Side-chain replacements in a minibinder against PTS sugar transporter subunit IIB

The target is PTS sugar transporter subunit IIB from an unclassified Paenibacillus.

Target sequence: MNVSVVCSLGLGTSFLLRLQTEQIFKDHGIPAIIQHIDLMTARSTVSDLYITTINHEFDPLGNKGTVVLIENVLDIDELKGKIDHFLKENNYV

Starting minibinder sequence: SELDKLTIVQASLDKKNNTLSLLLESGDVAIFDFDDNRLYKFSGGNPITPEEYKLTEEEKREILRRAEEVIARQQ

Structure prediction before any mutation:
């Protein structure tokens, strides 16, 4: 599985969000390639899941991956819950 | 204080959540929450559960001063 982390809140927040995402996938036992990338690169990168903090429209330009918006990085239950929902909806769990 | 040892490499303001994110030279990430005056410090070994520090007004003022300098440099 390919996961792209796209964050407009700065490199520190993007790095943290990637590490948190890696830990959550590891805890589920689901192998994933997780990358932190900028918005322009994300729009041309094919991923199964895009995790973003961009509050306005993120459009992966016809790519079919699921887009998950994280409103508050301090709320780890938000990230866990949204990843869990994605995994269930796509039959990974 | 522990704040005197923090070297900020990059900072970003999140007005929606009223927070300030800080990338530290150590590679750790700190997030200051203006609503509760707490600093949440995440390390690479535990990115899920941060260490929490309630800041004094002097510590808050110093962190903001340093962050503003870093943000200005990023532009």
């Amino acid at each position: 599985m390919n996961v792209s982390v796209v964050c407009s809140l700065g490199l520190g927040t993007s790095f943290l969000l990637r590490l948190q995402t890696e830990q959550i996938f590891k805890d589920h036992g689901i192998p994933a390639i997780i990358q932190h990338i900028d918005l322009m690169t994300a729009r041309s990168t094919v991923s199964d899941l895009y995790i973003t903090t961009i509050n306005h429209e993120f459009d992966p330009l016809g790519n079919k991956g699921t887009v998950v918006l994280i409103e508050n990085v301090l709320d780890i239950d938000e990230l866990k819950g949204k990843i869990d929902h994605f995994l269930k909806e796509n039959n990974y769990v | 204080s522990e704040l005197d040892k923090l070297t900020i490499v990059q900072a970003s303001l999140d007005k929606k959540n009223n927070t300030l994110s800080l990338l530290l030279e150590s590679g750790d990430v700190a997030i200051f929450d203006f609503d509760d005056n707490r600093l949440y410090k995440f390390s690479g070994g535990n990115p899920i559960t941060p260490e929490e520090y309630k800041l004094t007004e002097e510590e808050k003022r110093e962190i903001l001063r340093r962050a503003e300098e870093v943000i200005a440099r990023q532009q």

Nothing here rests on binding measurements, as every structure and every outcome is a computed prediction.

The first variant puts methionine in place of the binder's Gln10 and glutamine in place of its Asn17. Gln10 lies against target Leu11 and hydrogen bonds to its backbone, while Asn17, in a loop, bonds to the backbone of target Glu71 and touches Asn72. The variant scores below the starting design, which remains the current lead. Methionine keeps the Leu11 contact without the bond, and Gln17 keeps its bond but leaves Asn72. Binder Asp33 gains contact with target Leu74, but binder Lys16 loses its salt bridge to Glu71. The longer amide may unsettle this loop, though either replacement could be responsible.

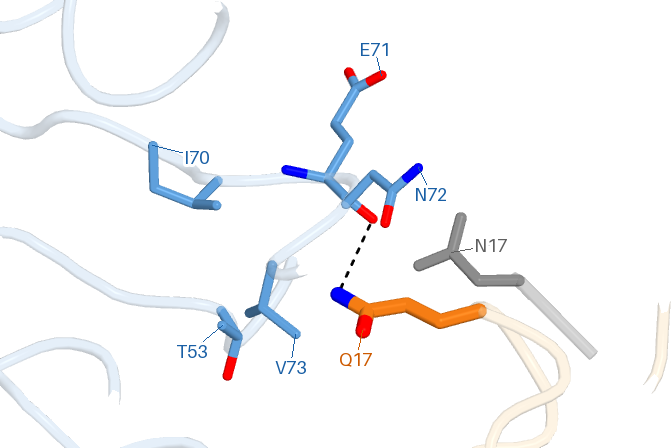
Glutamine in place of binder Asn17 near target Glu71, Asn72 and Val73, with the old side chain gray, the new one orange and target residues blue. In every panel, a dashed line is a polar contact in that particular model; the text follows the consensus of the predictions, so the two can differ.

Next come aspartate in place of binder Lys16, the salt-bridge partner of target Glu71, and tryptophan in place of binder Tyr40, which rests against target Leu74. Together they are predicted to destabilize the complex and are dropped. Trp40 still meets Leu74, but Asp16 has no lasting partner, and neighboring Asn17 loses its hold on target Glu71 and Asn72. Turning a positive charge negative beside a glutamate plausibly pushes the loop away.

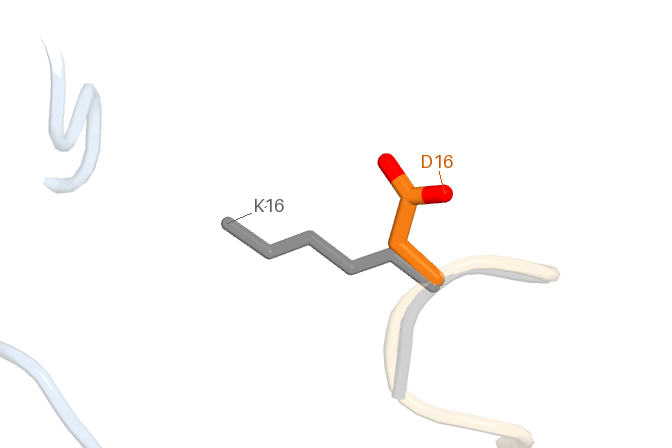
Aspartate in place of binder Lys16, with the old binder superposed on the new pose and no target residue near enough to draw.

Another variant has histidine in place of binder Tyr40, the strand residue against target Leu74, and alanine in place of Val70, which sits in the binder's helix away from the interface. The result is a predicted gain, and both replacements enter the current lead. His40 keeps the Leu74 contact and Ala70 makes none. A smaller ring may fit more comfortably here, but the contacts do not explain the gain or show which replacement supplies it.

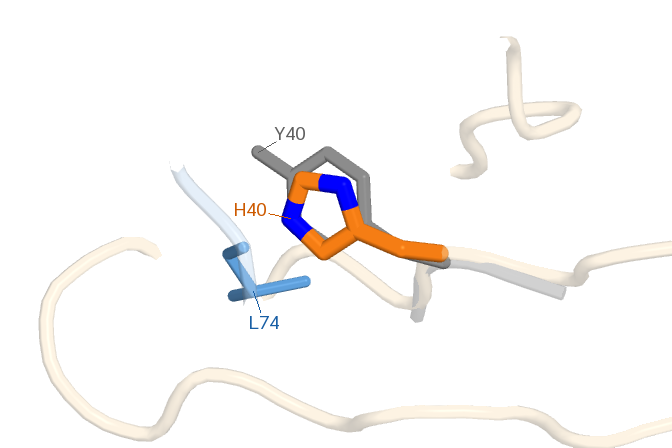
Histidine in place of binder Tyr40, beside target Leu74.

Binder Ser12 hydrogen bonds to the backbone of target Leu9, and the binder's loop residue Ile48 touches target Gln20, Gln23 and Ile76. Lysine in place of Ser12 with tryptophan in place of Ile48 is predicted to be harmful, so the current lead stands. Lys12 leans on Leu9 without the bond, and Trp48 extends to target Ile24 and Lys80. Meanwhile binder Ser21 loses its bond to target Thr13, and binder Val29 parts from target Leu16. The added bulk seems to buy contact at the edge at the expense of the center.

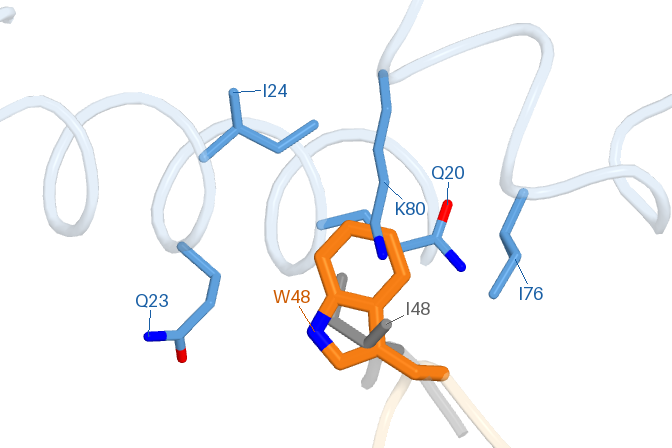
Tryptophan in place of binder Ile48, among target Gln20, Gln23, Ile24, Ile76 and Lys80.

The following variant has aspartate in place of binder Gln10, which touches and bonds to target Leu11, and leucine in place of binder Ile48, next to target Gln20, Gln23 and Ile76. It scores above the current lead and takes over. Asp10 only grazes Leu11, so that hydrogen bond appears dispensable. Leu48 keeps the isoleucine's partners and adds target Ile24, while binder Pro47 picks up Gln23. Moving the branch one carbon outward may let the side chain reach this partly hydrophobic patch without crowding it, although leucine is not tested alone.

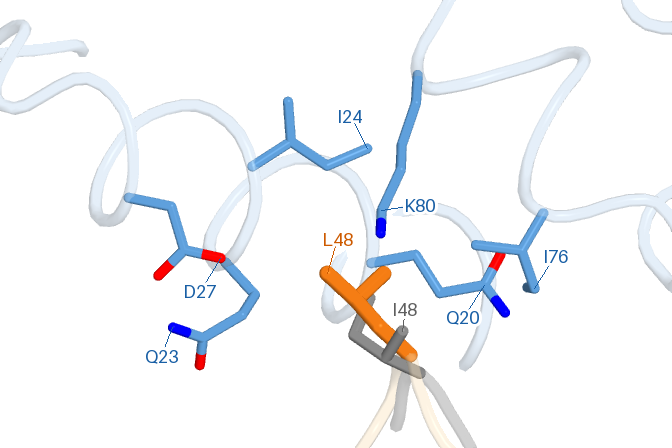
Leucine in place of binder Ile48, with target Gln20, Gln23, Ile24 and Ile76 among the residues drawn.

Now glutamine goes in place of binder Ser21, which hydrogen bonds to target Thr13, and arginine in place of binder Phe42, which lies against target Leu16 and Leu74. This brings a large predicted loss, and neither is kept. The binder can no longer be placed reliably, so there are no new contacts to read. A charged group between two leucines is a likely problem, and glutamine may also be too long for position 21.

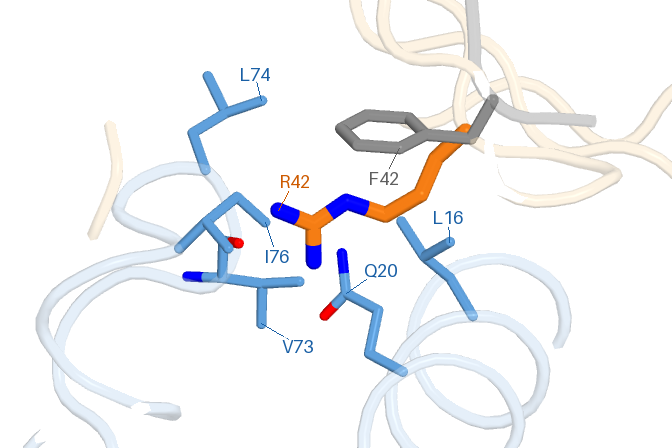
Arginine in place of binder Phe42, superposed on the earlier design's pose near target Leu16, Leu74 and Ile76.

Tyrosine in place of binder Ser21, the partner of target Thr13, is paired with leucine in place of binder His40, the ring against target Leu74. The pair is predicted to be very damaging and is discarded. Here too, the binding arrangement is uncertain. Tyrosine may overfill a space suited to a short polar side chain, though the loss of the ring at position 40 could also matter.

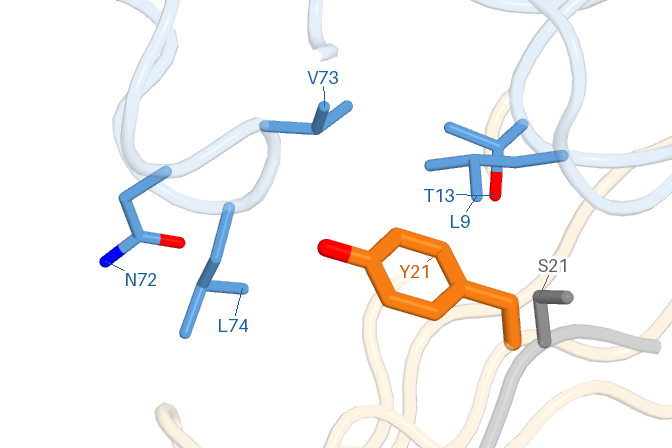
Tyrosine in place of binder Ser21, near target Leu9, Thr13 and Leu74.

Three replacements then fall on the binder's sheet: alanine in place of Leu23, leucine in place of Val29 and leucine in place of Ile31. Leu23 covers target Gly12, Val29 meets Gly12 and Leu16, and Ile31 meets target Leu74. The variant scores far below the current lead and is set aside. No dependable pose emerges, even though all three positions stay nonpolar. Shape probably matters: alanine removes cover from a glycine that has no side chain to fill the gap, and the leucines displace beta-branched residues that favor strands.

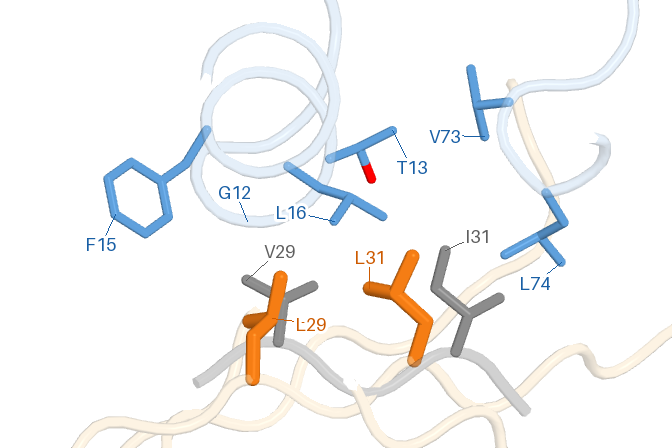
Leucines in place of binder Val29 and Ile31, facing target Gly12, Leu16 and Leu74.

The next variant carries glutamate in place of binder Asp14, which touches target Leu9, and valine in place of binder Leu23, over target Gly12. It is predicted to destabilize the complex and goes no further. Glu14 hydrogen bonds to target Thr13 and the backbone of target Gly10, and binder Asp33 reaches target Leu74, but Val23 hardly reaches Gly12. Binder Ser12 loses its bond to target Leu9, and binder Lys16 and Asn17 lose their polar links to target Glu71. The new bonds apparently fail to repay what is given up.

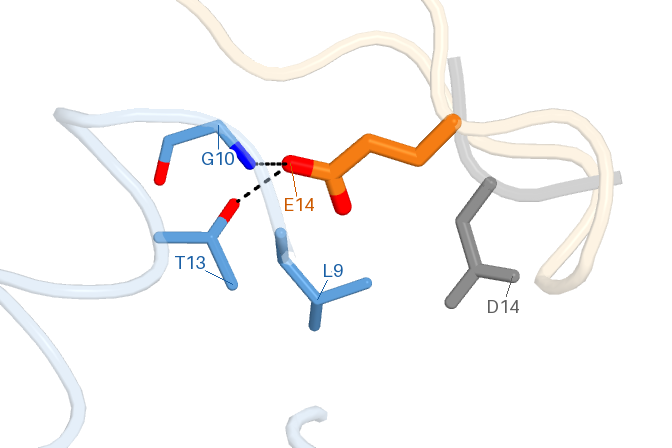
Glutamate in place of binder Asp14, beside target Leu9, Gly10 and Thr13.

Binder Thr19 only brushes target Leu74, binder Ser21 bonds to target Thr13, and binder Gly44 is at the fringe of target Leu19. Histidine in place of Thr19, asparagine in place of Ser21 and lysine in place of Gly44 are together predicted to be advantageous, and all three join the current lead. His19 settles against Leu74, Asn21 bonds to the backbone of target Leu9 while touching Thr13, and Lys44 lies against target Phe15. Binder Pro47 gives up target Gln23. Modest growth where there is room seems to pay, but the credit cannot be divided.

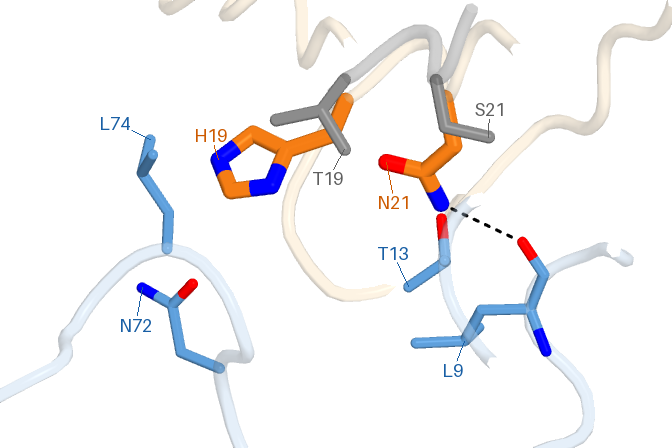
Asparagine in place of binder Ser21 and histidine in place of binder Thr19, with target Leu9, Thr13, Asn72 and Leu74.

Next the binder takes tyrosine in place of Leu13, glutamine in place of His19 and tyrosine in place of His40. Leu13 has no regular contact with the target, and both histidines touch target Leu74. A large predicted loss follows, leaving the current lead unchanged. Gln19 and Tyr40 still reach Leu74 and Tyr13 stays off the interface, so the contacts offer no explanation. Histidine may simply fit better, or Tyr13 may disturb the binder's own fold.

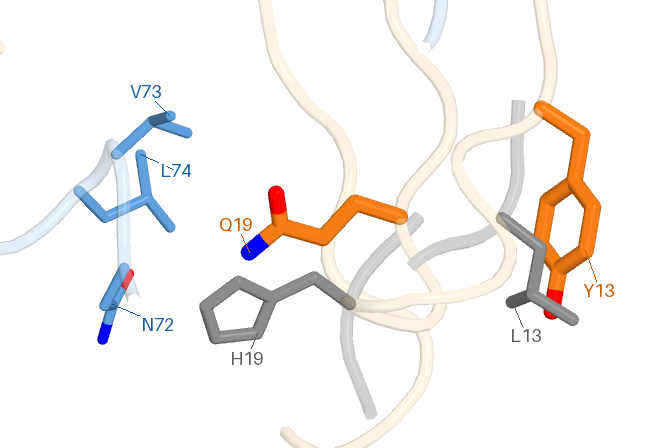
Glutamine in place of binder His19 and tyrosine in place of binder Leu13, with target Asn72, Val73 and Leu74.

Lysine in place of binder Glu25, in a loop, and alanine in place of binder Ile63, in the helix, alter residues with no persistent contact with the target. The combination is predicted to be very harmful and is not retained. It yields no trustworthy model of the complex. Ile63 may help brace the binding sheet, or the charge reversal may be unfavorable, but the contacts cannot tell us.

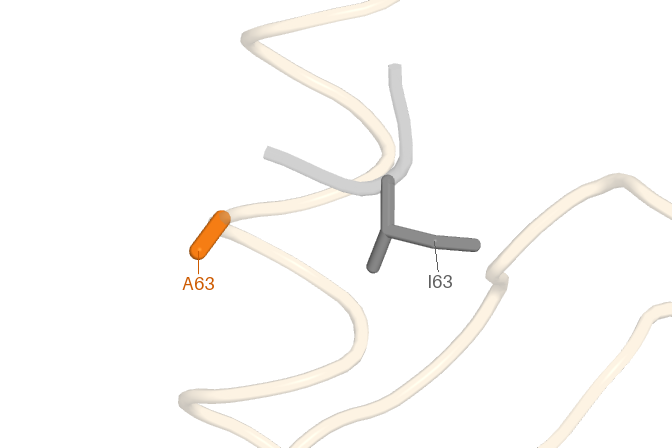
Alanine in place of binder Ile63, superposed on the earlier design's pose, with no target residue near enough to draw.

Another variant combines glutamate in place of binder Asp14, tryptophan in place of Leu23 and valine in place of Ile31. The old residues touch target Leu9, Gly12 and Leu74, respectively. It scores far below the current lead and is dropped. Glu14 only skims target Thr13 and Glu71, Trp23 spreads over target Leu11 and Gly12, and Val31 keeps Leu74. Binder Asn21 loses its bond to the Leu9 backbone. With smaller and larger residues at position 23 both appearing in losses, leucine may be about the size that fits.

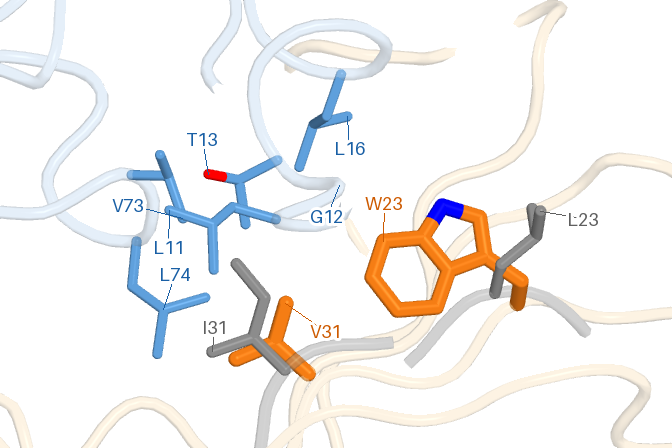
Tryptophan in place of binder Leu23 and valine in place of binder Ile31, near target Leu11, Gly12, Leu16 and Leu74.

Histidine in place of binder Asn17, which bonds to the backbone of target Glu71 and touches Asn72, comes with phenylalanine in place of binder Leu55, a loop residue off the interface. The pair is predicted to destabilize the complex severely, and the current lead holds. His17 preserves both interactions and Phe55 adds none, so the contacts leave the loss unexplained.

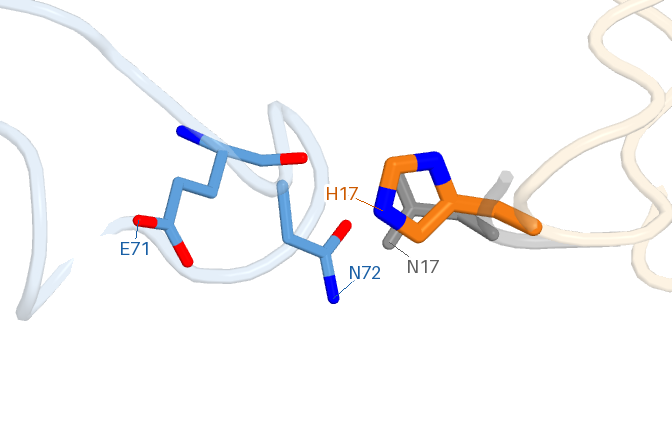
Histidine in place of binder Asn17, next to target Glu71 and Asn72.

The binder then receives tyrosine in place of Asn21, methionine in place of His40 and tyrosine in place of Leu48. On the target, Asn21 engages Leu9 and Thr13, His40 touches Leu74, and Leu48 meets Gln20, Gln23, Ile24 and Ile76. These replacements are predicted to be highly damaging, and none is kept. The binder shifts position: Tyr21 lies on target Gly12 and Thr13, Met40 loses contact, and Tyr48 leaves Gln20, reaches target Lys80 and hydrogen bonds to target Asp27 and the Ile24 backbone.

Binder Asp10 and Ser12 also find new partners, at target Phe15 and at Leu11 and Gly12, respectively. However, binder Asp14 leaves target Leu9, and Lys16 and Asn17 lose their polar links to target Glu71. The bulky rings may lever the binder out of its better position.

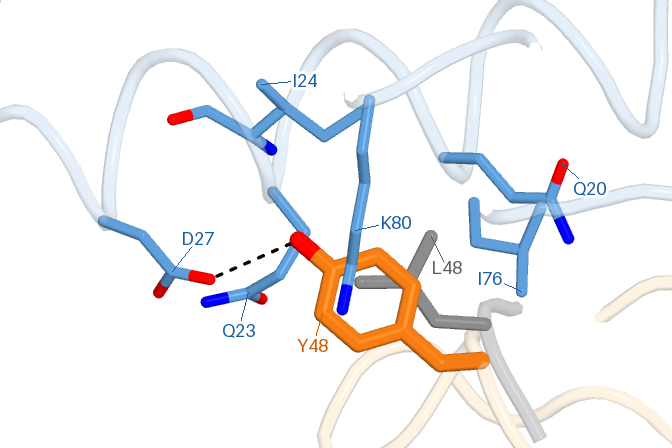
Tyrosine in place of binder Leu48, with target Gln23, Ile24, Asp27, Ile76 and Lys80.

Isoleucine in place of binder Val9, a strand residue off the interface, is tried with histidine in place of binder Asn17, the partner of target Glu71 and Asn72. The result is a predicted loss, so neither is adopted. Ile9 makes no contact, and His17 keeps the backbone bond but leaves Asn72. Every variant that replaces Asn17 scores lower, which suggests that its compact amide suits this loop, though each carries a second replacement.

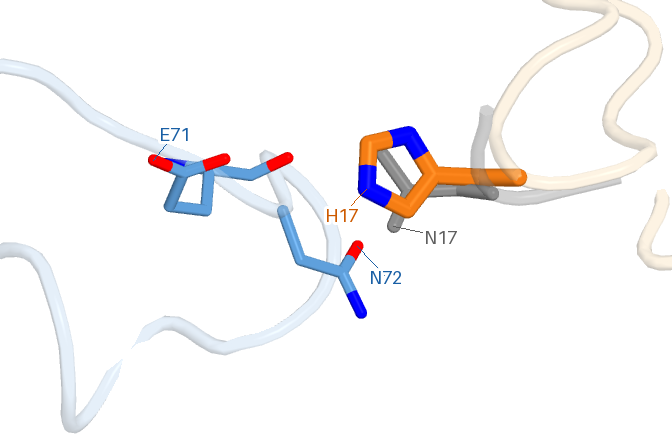
Histidine in place of binder Asn17, shown with target Glu71 and Asn72.

Isoleucine in place of binder Glu52 and serine in place of binder Thr56 change a strand and a loop residue, neither of which engages the target. They are predicted to be harmless, scoring about level with the current lead, and are not carried forward. The new side chains also stay clear of the target, which probably accounts for the tolerance.

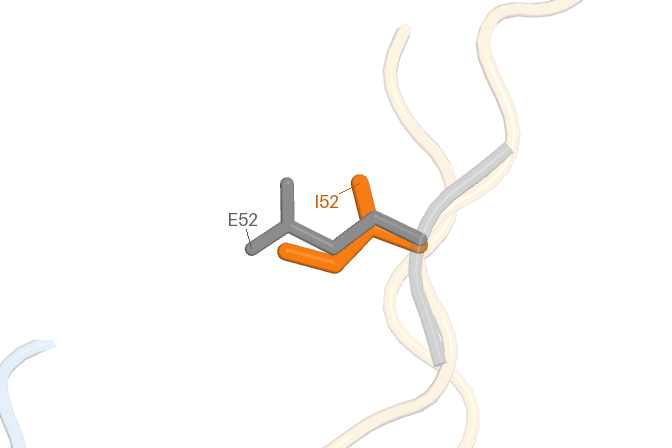
Isoleucine in place of binder Glu52, with no target residue near enough to draw.

The best design overall is therefore the current lead, carrying Asp10, His19, Asn21, His40, Lys44, Leu48 and Ala70. It scores far above the starting design, and its interface is predicted with confidence.

Final minibinder sequence: SELDKLTIVDASLDKKNNHLNLLLESGDVAIFDFDDNRLHKFSKGNPLTPEEYKLTEEEKREILRRAEEAIARQQ

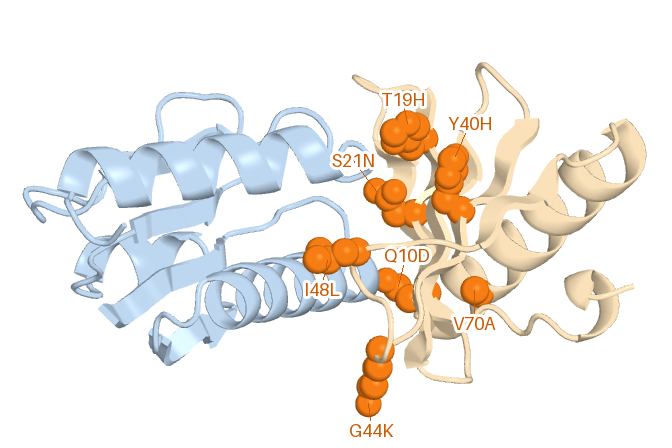
The whole final complex, with the target pale blue, the binder pale orange and side chains that differ from the start as orange spheres.

The predictions favor a closely fitted, largely nonpolar sheet over target Gly12, Leu16 and Leu74, supplied by binder Leu23, Val29, Ile31 and Phe42, with compact histidine rings at 19 and 40 also meeting Leu74. Beside it they favor short polar side chains: binder Asp14 and Asn21 at target Leu9, and binder Asn17 at target Glu71 and Asn72, with a positive Lys16 for the salt bridge. Along the target's helices they favor binder Lys44 against Phe15, Pro47 against Leu19 and Gln20, and a medium-sized aliphatic residue, Leu48, reaching Ile24 and Ile76.

They disfavor large aromatics at binder positions 21, 23 and 48, a charge at 42, an acid at 16, and reshaping the nonpolar center. New hydrogen bonds are not predicted to help when the links to target Glu71 are lost, and positions away from the interface are not automatically safe. Since all replacements are tested in groups, these preferences are inferences from predicted combinations.